The binder covers a mixed surface on its target, a ketosteroid isomerase-like protein from Streptomonospora. A largely nonpolar patch, formed by helices and a neighboring strand, is bordered by charged side chains and a short loop. The binder is a 63-residue miniprotein with two helices.

Target sequence: MTESASVVESAPPKPPVRATEERTRAFLAALESKDLAQLENTLHPDATLTIPLAPSGDPEPFGRFEGKEQVLGYFRGITEIMARIEFADLRVSVTADAATSFVQAKGNFTTPDDRPYPNVYVLRADWSDGKLIAVEEYANPVTFAKHFGVPIG

Starting binder sequence: MTKRERKLKRILKLLDKIEEKFDRIEEMLENGDRDDNQIKMELRDAKILLAIFERAVEAFEKE

In silico complex, binder last:
């Protein structure tokens, strides 16, 4: 067995940026494994989550959750509704100050009736003292509405 | 277990999940421990589960 000498010529990301990327990937893994204890440990006490894009087209957010308990409740709902949570084609980008990460992914999700729910996601995640303090979840509201029978417009 | 029996069992499990959501909502209302936003969240989740249940029943009724 020969180990390839794969030398990275460019500088590695700064330690705070790498830490934020690792935390972001760990957060998504906790959702995928439905690990509510880990999700709770990840959340800042004042965490918020906003779902800005409504199927109705209203400029008001489709969902808004304030405080760790409400945000955890939203994650719990997702874990109860989805049989499988998997983020495919995952890309994570971190801002230079390491305070914000962006996730781009396809959702390889299934519902309990064994049907695929393939939405597309961009998440903005803000981090404070190593805890997730804000999430903005952008997904295709038409895909959501068609899949779950919610009115559009 | 037959294919049809497995489908029926899955449908019944969905109904159980919906009932659990309503039980949780009733508990929140009786205890007064949760605010309106948490109740709305549970209701939204229950409606999503109901939509999944409805289409699973439609698929089961295939001729």
């Amino acid at each position: 067995m020969t180990e390839s000498a794969s030398v990275v010529e460019s500088a590695p990301p700064k330690p705070p940026v790498r830490a934020t990327e690792e935390r972001t990937r760990a957060f998504l893994a906790a959702l995928e494994s439905k690990d509510l204890a880990q999700l709770e440990n990840t959340l800042h006490p004042d965490a918020t989550l906003t779902i800005p894009l409504a199927p109705s087209g209203d400029p008001e957010p489709f969902g808004r959750f304030e405080g760790k308990e409400q945000v955890l409740g939203y994650f719990r709902g997702i874990t109860e509704i989805m049989a499988r949570i998997e983020f495919a084609d995952l890309r994570v980008s971190v801002t230079a100050d390491a305070a914000t990460s962006f996730v781009q992914a396809k959702g390889n999700f299934t519902t309990p009736d064994d049907r695929p729910y393939p939405n597309v996601y961009v998440l903005r995640a803000d981090w404070s003292d190593g805890k997730l303090i804000a999430v903005e979840e952008y997904a295709n509201p038409v895909t959501f509405a068609k899949h779950f029978g919610v009115p559009i417009g | 277990m037959t294919k049809r029996e497995r489908k029926l069992k899955r449908i019944l499990k969905l109904l159980d999940k919906i009932e659990e959501k309503f039980d949780r909502i009733e508990e929140m209302l009786e205890n007064g421990d949760r605010d309106d936003n948490q109740i709305k969240m549970e209701l939204r989740d229950a409606k999503i589960l109901l939509a999944i249940f409805e289409r699973a029943v439609e698929a089961f009724e295939k001729e």

At the outset, the binder's second helix lies across the target's F65, G73, Y74, I81 and F148 and reaches the stretch from T111 to R115. Its first helix meets the target's E80 and P112. All structures here are computed, and the effect of each substitution is inferred from those predictions rather than measured. Each trial alters the template, meaning the best design so far, and is compared with it.

## Trial 1: D45F

D45F pushes predicted binding upward. In the binder's second helix, D45 rests against the target's I81, an awkward neighbor for a carboxylate that prefers water. F45 keeps that contact and extends to Y74, G77 and I78 on the target. Glycine has no side chain, so the ring can lie close to the helix at G77. The added nonpolar burial probably outweighs the loss of a salt bridge between binder R24 and target E80. The F45 design becomes the template.

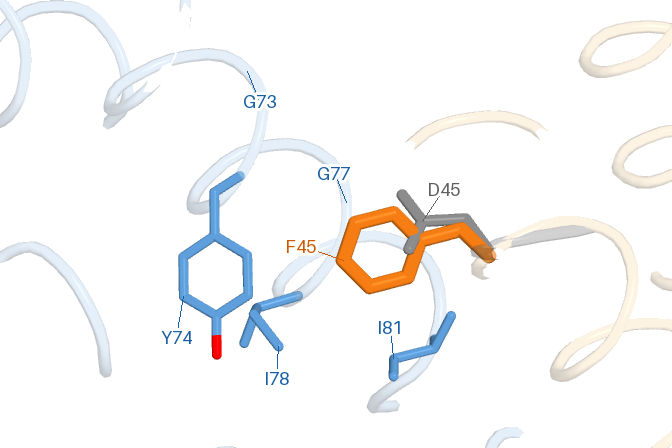
D45F beside target Y74, G77, I78 and I81, with the old side chain in gray, the new one in orange and target residues in blue. Here and below, any dashes link polar atoms that lie close in one sampled model; a bond that most other predictions lack is treated as absent in the text.

## Trial 2: M41L

Upon M41L, the complex is predicted to form about as readily as before. Leucine, on the second helix, covers the same target residues as methionine: F65, G73 and Y74. Either nonpolar side chain seems adequate here. Shifts elsewhere, including a restored salt bridge from binder R24 to target E80 and lost contact between binder I48 and target F144, bring no net benefit. The template keeps M41.

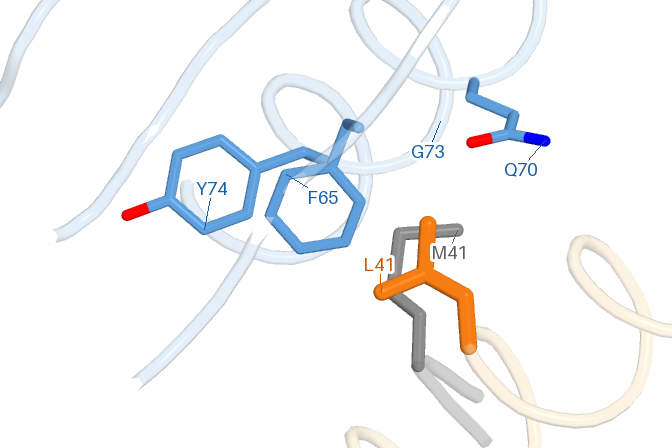
M41L with target F65, Q70, G73 and Y74.

## Trial 3: D35N

D35N likely leaves complex formation essentially unaffected. This residue sits in the loop between the binder's helices and hydrogen-bonds to target Q70 as either aspartate or asparagine. The amide has a similar size and can still accept a hydrogen bond, which suggests that the negative charge is dispensable. D35 stays.

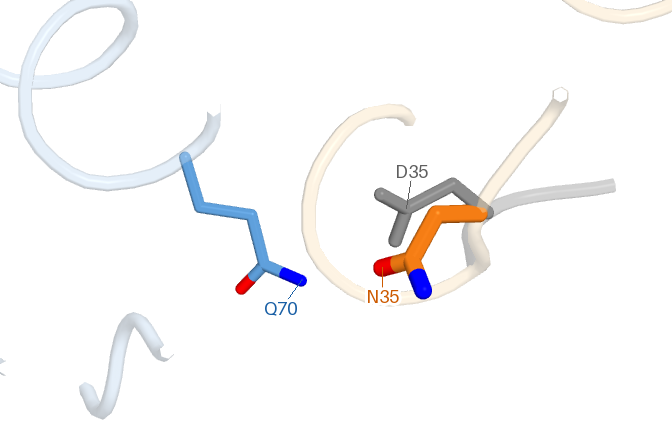
D35N next to target Q70.

## Trial 4: F45Y

If the binder takes on F45Y, its engagement with the target will likely be severely impaired. Tyrosine still touches target Y74, G77 and I81, and it adds a hydrogen bond to the backbone of Y74, but contact with I78 disappears. The hydroxyl may keep the ring from settling fully, and the new bond may not repay the cost of taking a polar group out of water. F45 is retained.

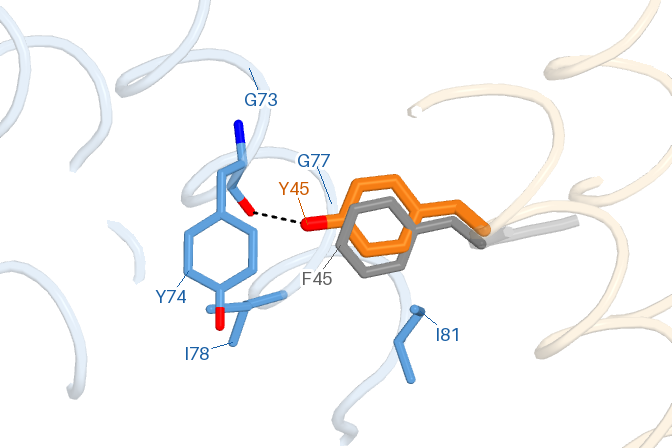
F45Y among target Y74, G77, I78 and I81.

## Trial 5: L14A

L14A pushes predicted binding sharply downward. L14 reaches from the binder's first helix to P112 in the target's loop, whereas alanine makes no lasting contact with the target. Proline's ring offers a nonpolar surface that a methyl group is probably too short to cover. Leucine may also support the packing between the binder's own helices. The template keeps L14.

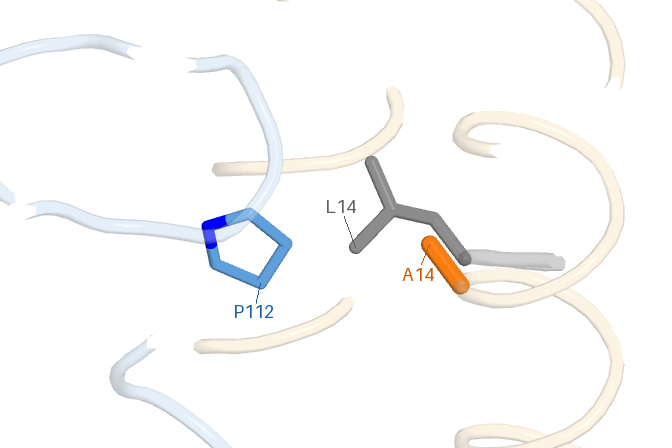
L14A opposite target P112.

## Trial 6: I48F+A59P

Upon I48F+A59P, the modelled complex forms far less readily. On the second helix, F48 meets the same target residues as isoleucine: I81, F144 and F148. Farther along, A59 only grazes target R115, and P59 holds no stable contact. These small differences do not explain the decline. Proline could distort the helix because it lacks a backbone amide hydrogen, or the larger ring could crowd the interface, but the trial cannot separate these effects. Neither substitution is kept.

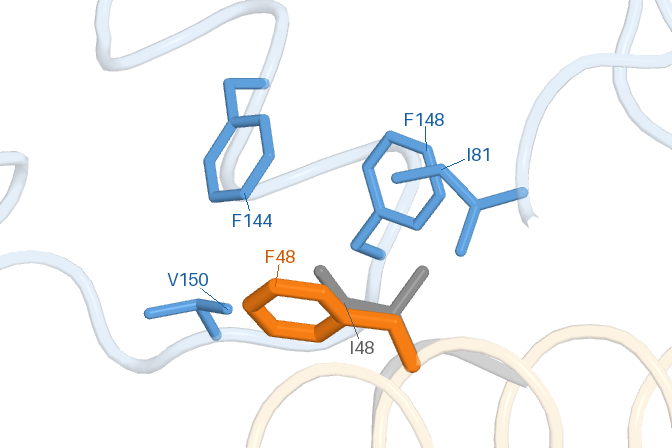
I48F with target I81, F144, F148 and V150.

## Trial 7: R55T

R55T likely disfavors complex formation. From near the end of the second helix, R55 hydrogen-bonds to target T111 and H147, including the backbone of H147, and forms a salt bridge with D113. It also lies against the target's positively charged R115. Threonine retains only contact with R115. Removing the like-charge pairing apparently does not compensate for losing the polar network, so R55 stays.

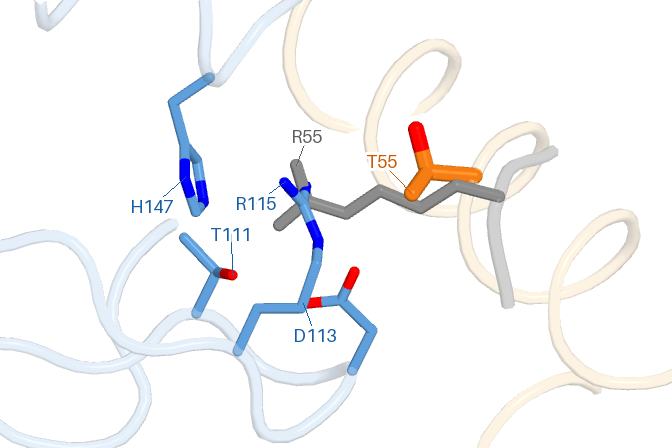
R55T with target T111, D113, R115 and H147.

## Trial 8: K21N+R55M

If the binder takes on K21N+R55M, its engagement will likely be greatly weakened. In the first helix, K21 forms a salt bridge with target E80 that the shorter, neutral asparagine cannot replace. M55 is long but lacks arginine's charge and hydrogen-bond donors, and it merely brushes the target around D113, R115 and H147. Binder R24 picks up a salt bridge with E80 without rescuing the design. Both losses may contribute, and the template is unchanged.

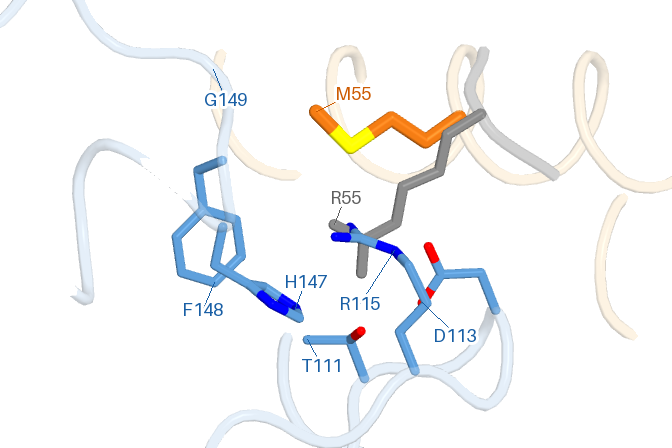
R55M near target T111, D113, R115, H147 and F148.

## Trial 9: F45P

F45P pushes predicted binding downward. Proline touches only G77 on the target, giving up the contacts of phenylalanine with Y74, I78 and I81. Binder Q38 and R44 also lose contact with target Q70 and F62, respectively. Reduced coverage and a disturbance in the middle of the second helix are both plausible causes. F45 remains.

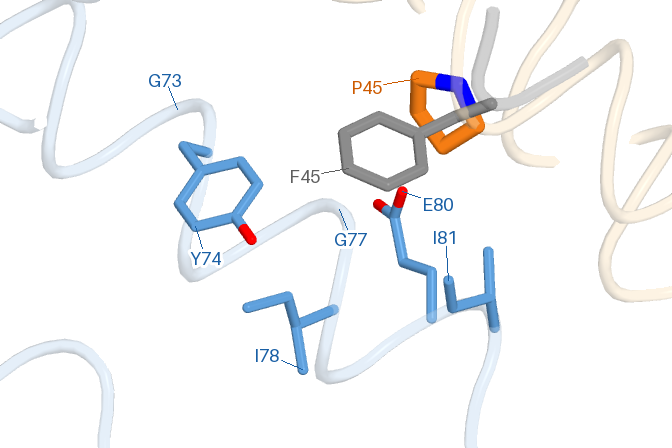
F45P facing target Y74, G77, I78 and I81.

## Trial 10: F45K+A59Y

Upon F45K+A59Y, the complex is predicted to form much less readily. The binder can no longer be placed with confidence, so no new contacts can be assigned. Lysine would bring a charge to the nonpolar site that F45 occupies, which is a reasonable suspect. However, the bulky tyrosine replacing A59, near target R115, could also contribute. Both substitutions are discarded.

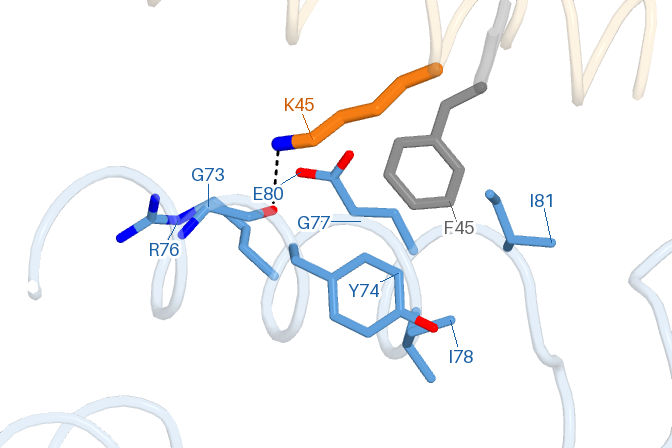
F45K with target Y74, G77, I78, E80 and I81.

## Trial 11: Q38L+M41L

Q38L+M41L likely favors complex formation. Early in the second helix, Q38 lies against target Q70, while L38 lies against E69, presumably along the nonpolar part of that side chain. L41 preserves contact with target F65, G73 and Y74. Elsewhere, binder R10 gains contact with target D114, while binder R44 and I48 lose target F62 and F144, respectively.

Because M41L alone makes little difference, the gain points to Q38L, either by itself or in cooperation with L41. Leucine's strong tendency to form helices may help as well. Both substitutions join F45 in the new template.

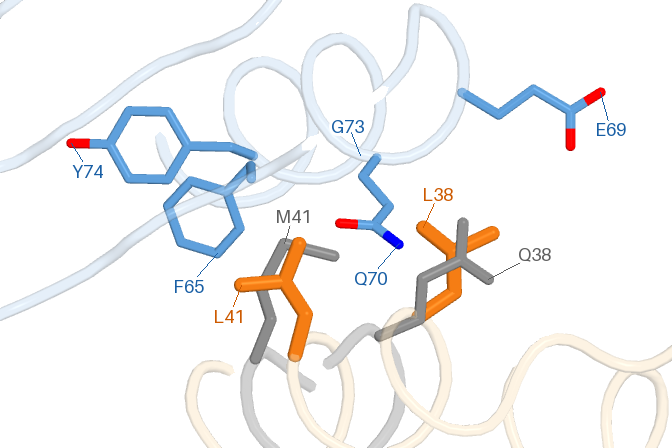
Q38L and M41L with target F65, E69, Q70, G73 and Y74.

## Trial 12: N37Q+L49F

If the binder takes on N37Q+L49F, its engagement will likely be impaired. Both positions are in the second helix. The longer Q37 turns a glancing contact with target Q70 into a fuller one, and F49 touches target E80 as well as I81, the partner of L49. The contacts grow, so they offer no clear explanation. An aromatic ring may fit poorly beside E80, but its effect is not isolated. Neither substitution is adopted.

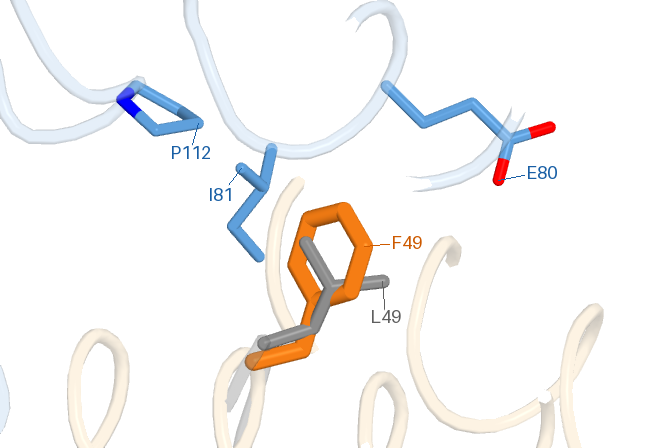
L49F beside target E80, I81 and P112.

## Trial 13: L49D

L49D pushes predicted binding downward. Leucine rests on target I81, whereas aspartate scarcely reaches I81 or E80. The substitution removes nonpolar cover and brings a negative charge near another, and either could be costly. Binder R10 meanwhile trades its packing against target D113 and D114 for a salt bridge with D114. The template keeps L49.

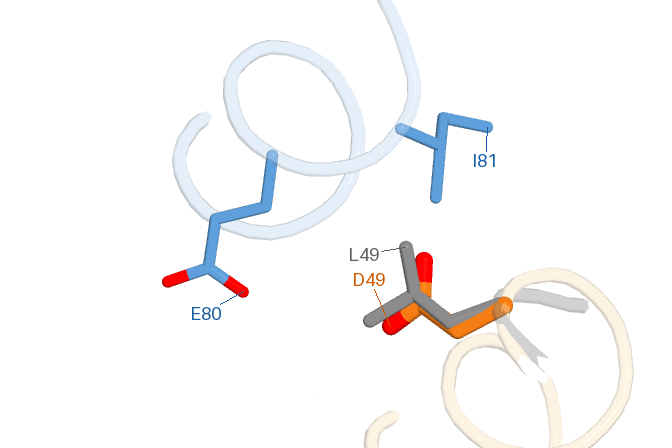
L49D near target E80 and I81.

## Trial 14: E30S+A51V

Upon E30S+A51V, the modelled complex forms about as readily as with the template. Position 30, in the first helix, has no persistent target contact as either residue. In the second helix, V51 sits against target F148, which alanine only skims. That extra contact may be offset by binder R10 losing target D113 and binder L38 losing target E69. The pair is tolerated but not carried forward.

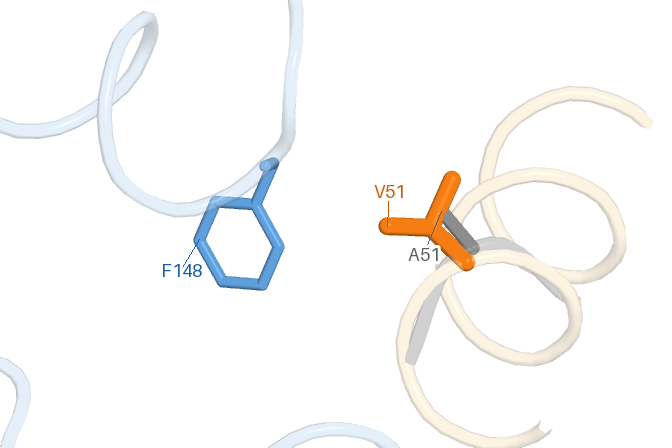
A51V next to target F148.

## Trial 15: L41F

L41F likely disfavors complex formation. The ring keeps contact with target F65 but leaves G73 and Y74 for the target's I51, F62 and G63. Binder N37 and R44 gain contacts on that side, while binder R10 loses its packing along target P112 to D114 and forms a salt bridge with D114. Since both methionine and leucine lie against G73 and Y74, phenylalanine may be too bulky or rigid to take their place. L41 stays.

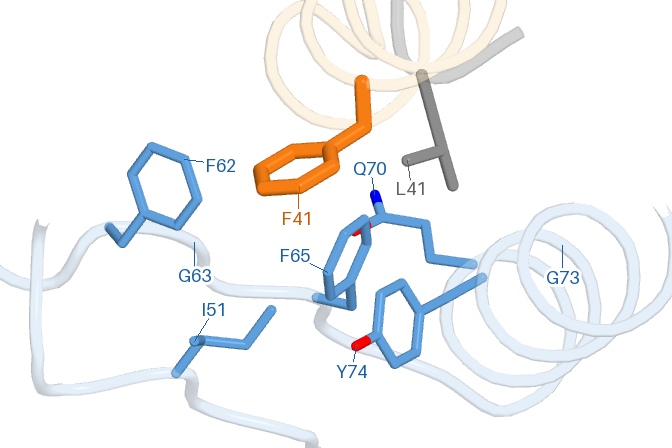
L41F with target I51, F62, G63, F65, G73 and Y74.

## Trial 16: E42K+A51K

If the binder takes on E42K+A51K, its engagement will likely be strongly impaired. E42, in the second helix, lies near the like-charged target E80, yet K42 forms no salt bridge there or any other stable target contact. K51 brings a charge to the edge of target F148 and G149 while making little contact. Binder R10 again exchanges its packing on the target loop for a salt bridge with D114. A charge beside F148 may be unfavorable, but neither lysine is tested alone. The template is unchanged.

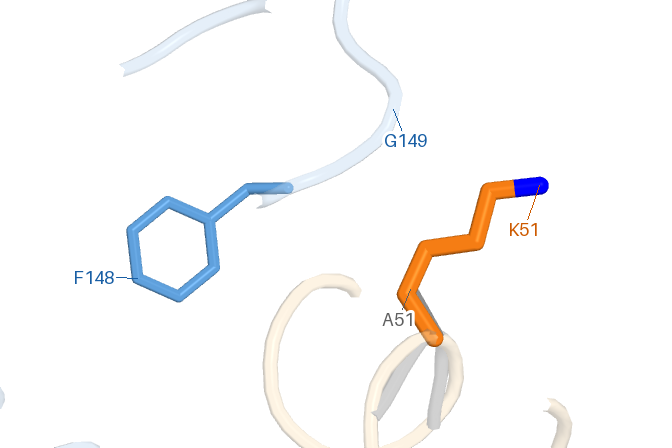
A51K near target F148 and G149.

## Trial 17: R55D

R55D pushes predicted binding downward. Aspartate forms a salt bridge with target R115, replacing a like-charge pairing with an attractive one. However, it gives up arginine's hydrogen bonds to target T111 and H147 and the salt bridge with D113. As with threonine, the result suggests that the whole network matters more than the charge match with one neighbor. R55 is retained.

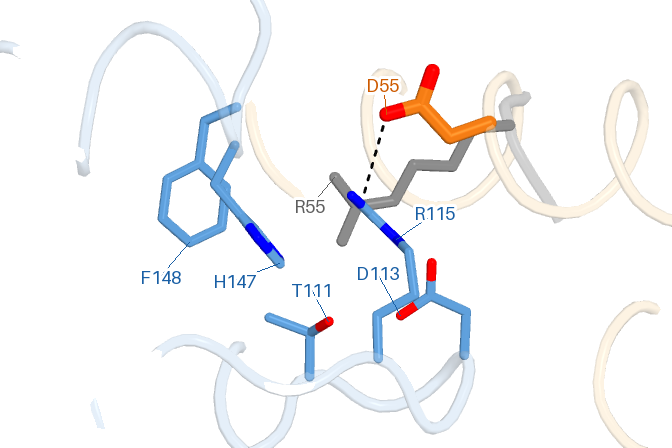
R55D with target T111, D113, R115 and H147.

## Trial 18: R10I+L49F

Upon R10I+L49F, the complex is predicted to form less readily. From the first helix, R10 stretches along target P112, D113 and D114, while the shorter, uncharged isoleucine reaches only D113. F49 again touches target E80 and I81, and binder I52 gains contact with I81. L49F accompanies a decline here and in trial 12, which casts suspicion on it, although the partner substitution could be responsible in each case. Neither substitution is kept.

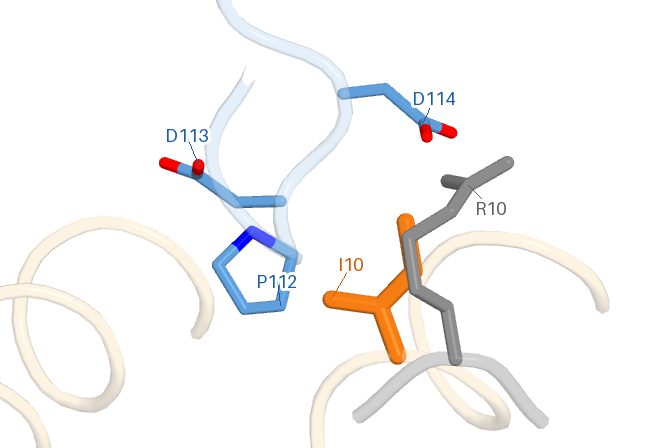
R10I along target P112, D113 and D114.

## What the target asks of a binder

The best design overall is the template from trial 11, carrying Q38L+M41L+D45F. Its predicted binding is far better than that of the starting design, and its interface is modelled with confidence.

Final binder sequence: MTKRERKLKRILKLLDKIEEKFDRIEEMLENGDRDDNLIKLELRFAKILLAIFERAVEAFEKE

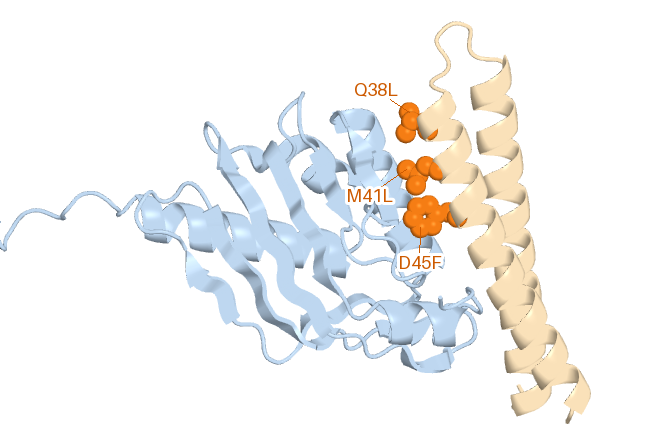
The final complex, with the target in pale blue, the binder in pale orange and the side chains that differ from the start as orange spheres.

The predictions favor a nonpolar face along the binder's second helix. Phenylalanine at position 45 covers target Y74, G77, I78 and I81, and does better than aspartate, tyrosine or proline. Position 41 suits leucine or methionine against target F65, G73 and Y74, and leucine at 38 helps when paired with L41. Binder I48, L49 and I52 continue this face over target I81, F148 and the P112 loop, although I52 is never varied.

Around that face, the predictions favor leucine at binder position 14 to cover target P112, and arginine at 55 to connect target T111, D113 and H147. Binder K21 and R10 supply contacts with target E80 and the loop, but the evidence for keeping them comes only from paired substitutions. Binder position 35 accepts aspartate or asparagine as a partner for target Q70.

The predictions argue against shortening binder L14 or R55, putting aspartate at 49, or adding a hydroxyl to the ring at 45. They also disfavor phenylalanine at 41 and, less certainly, at 49. On this surface, a well-fitted nonpolar side chain and an intact polar network appear to matter more than extra bulk or a single new hydrogen bond or salt bridge.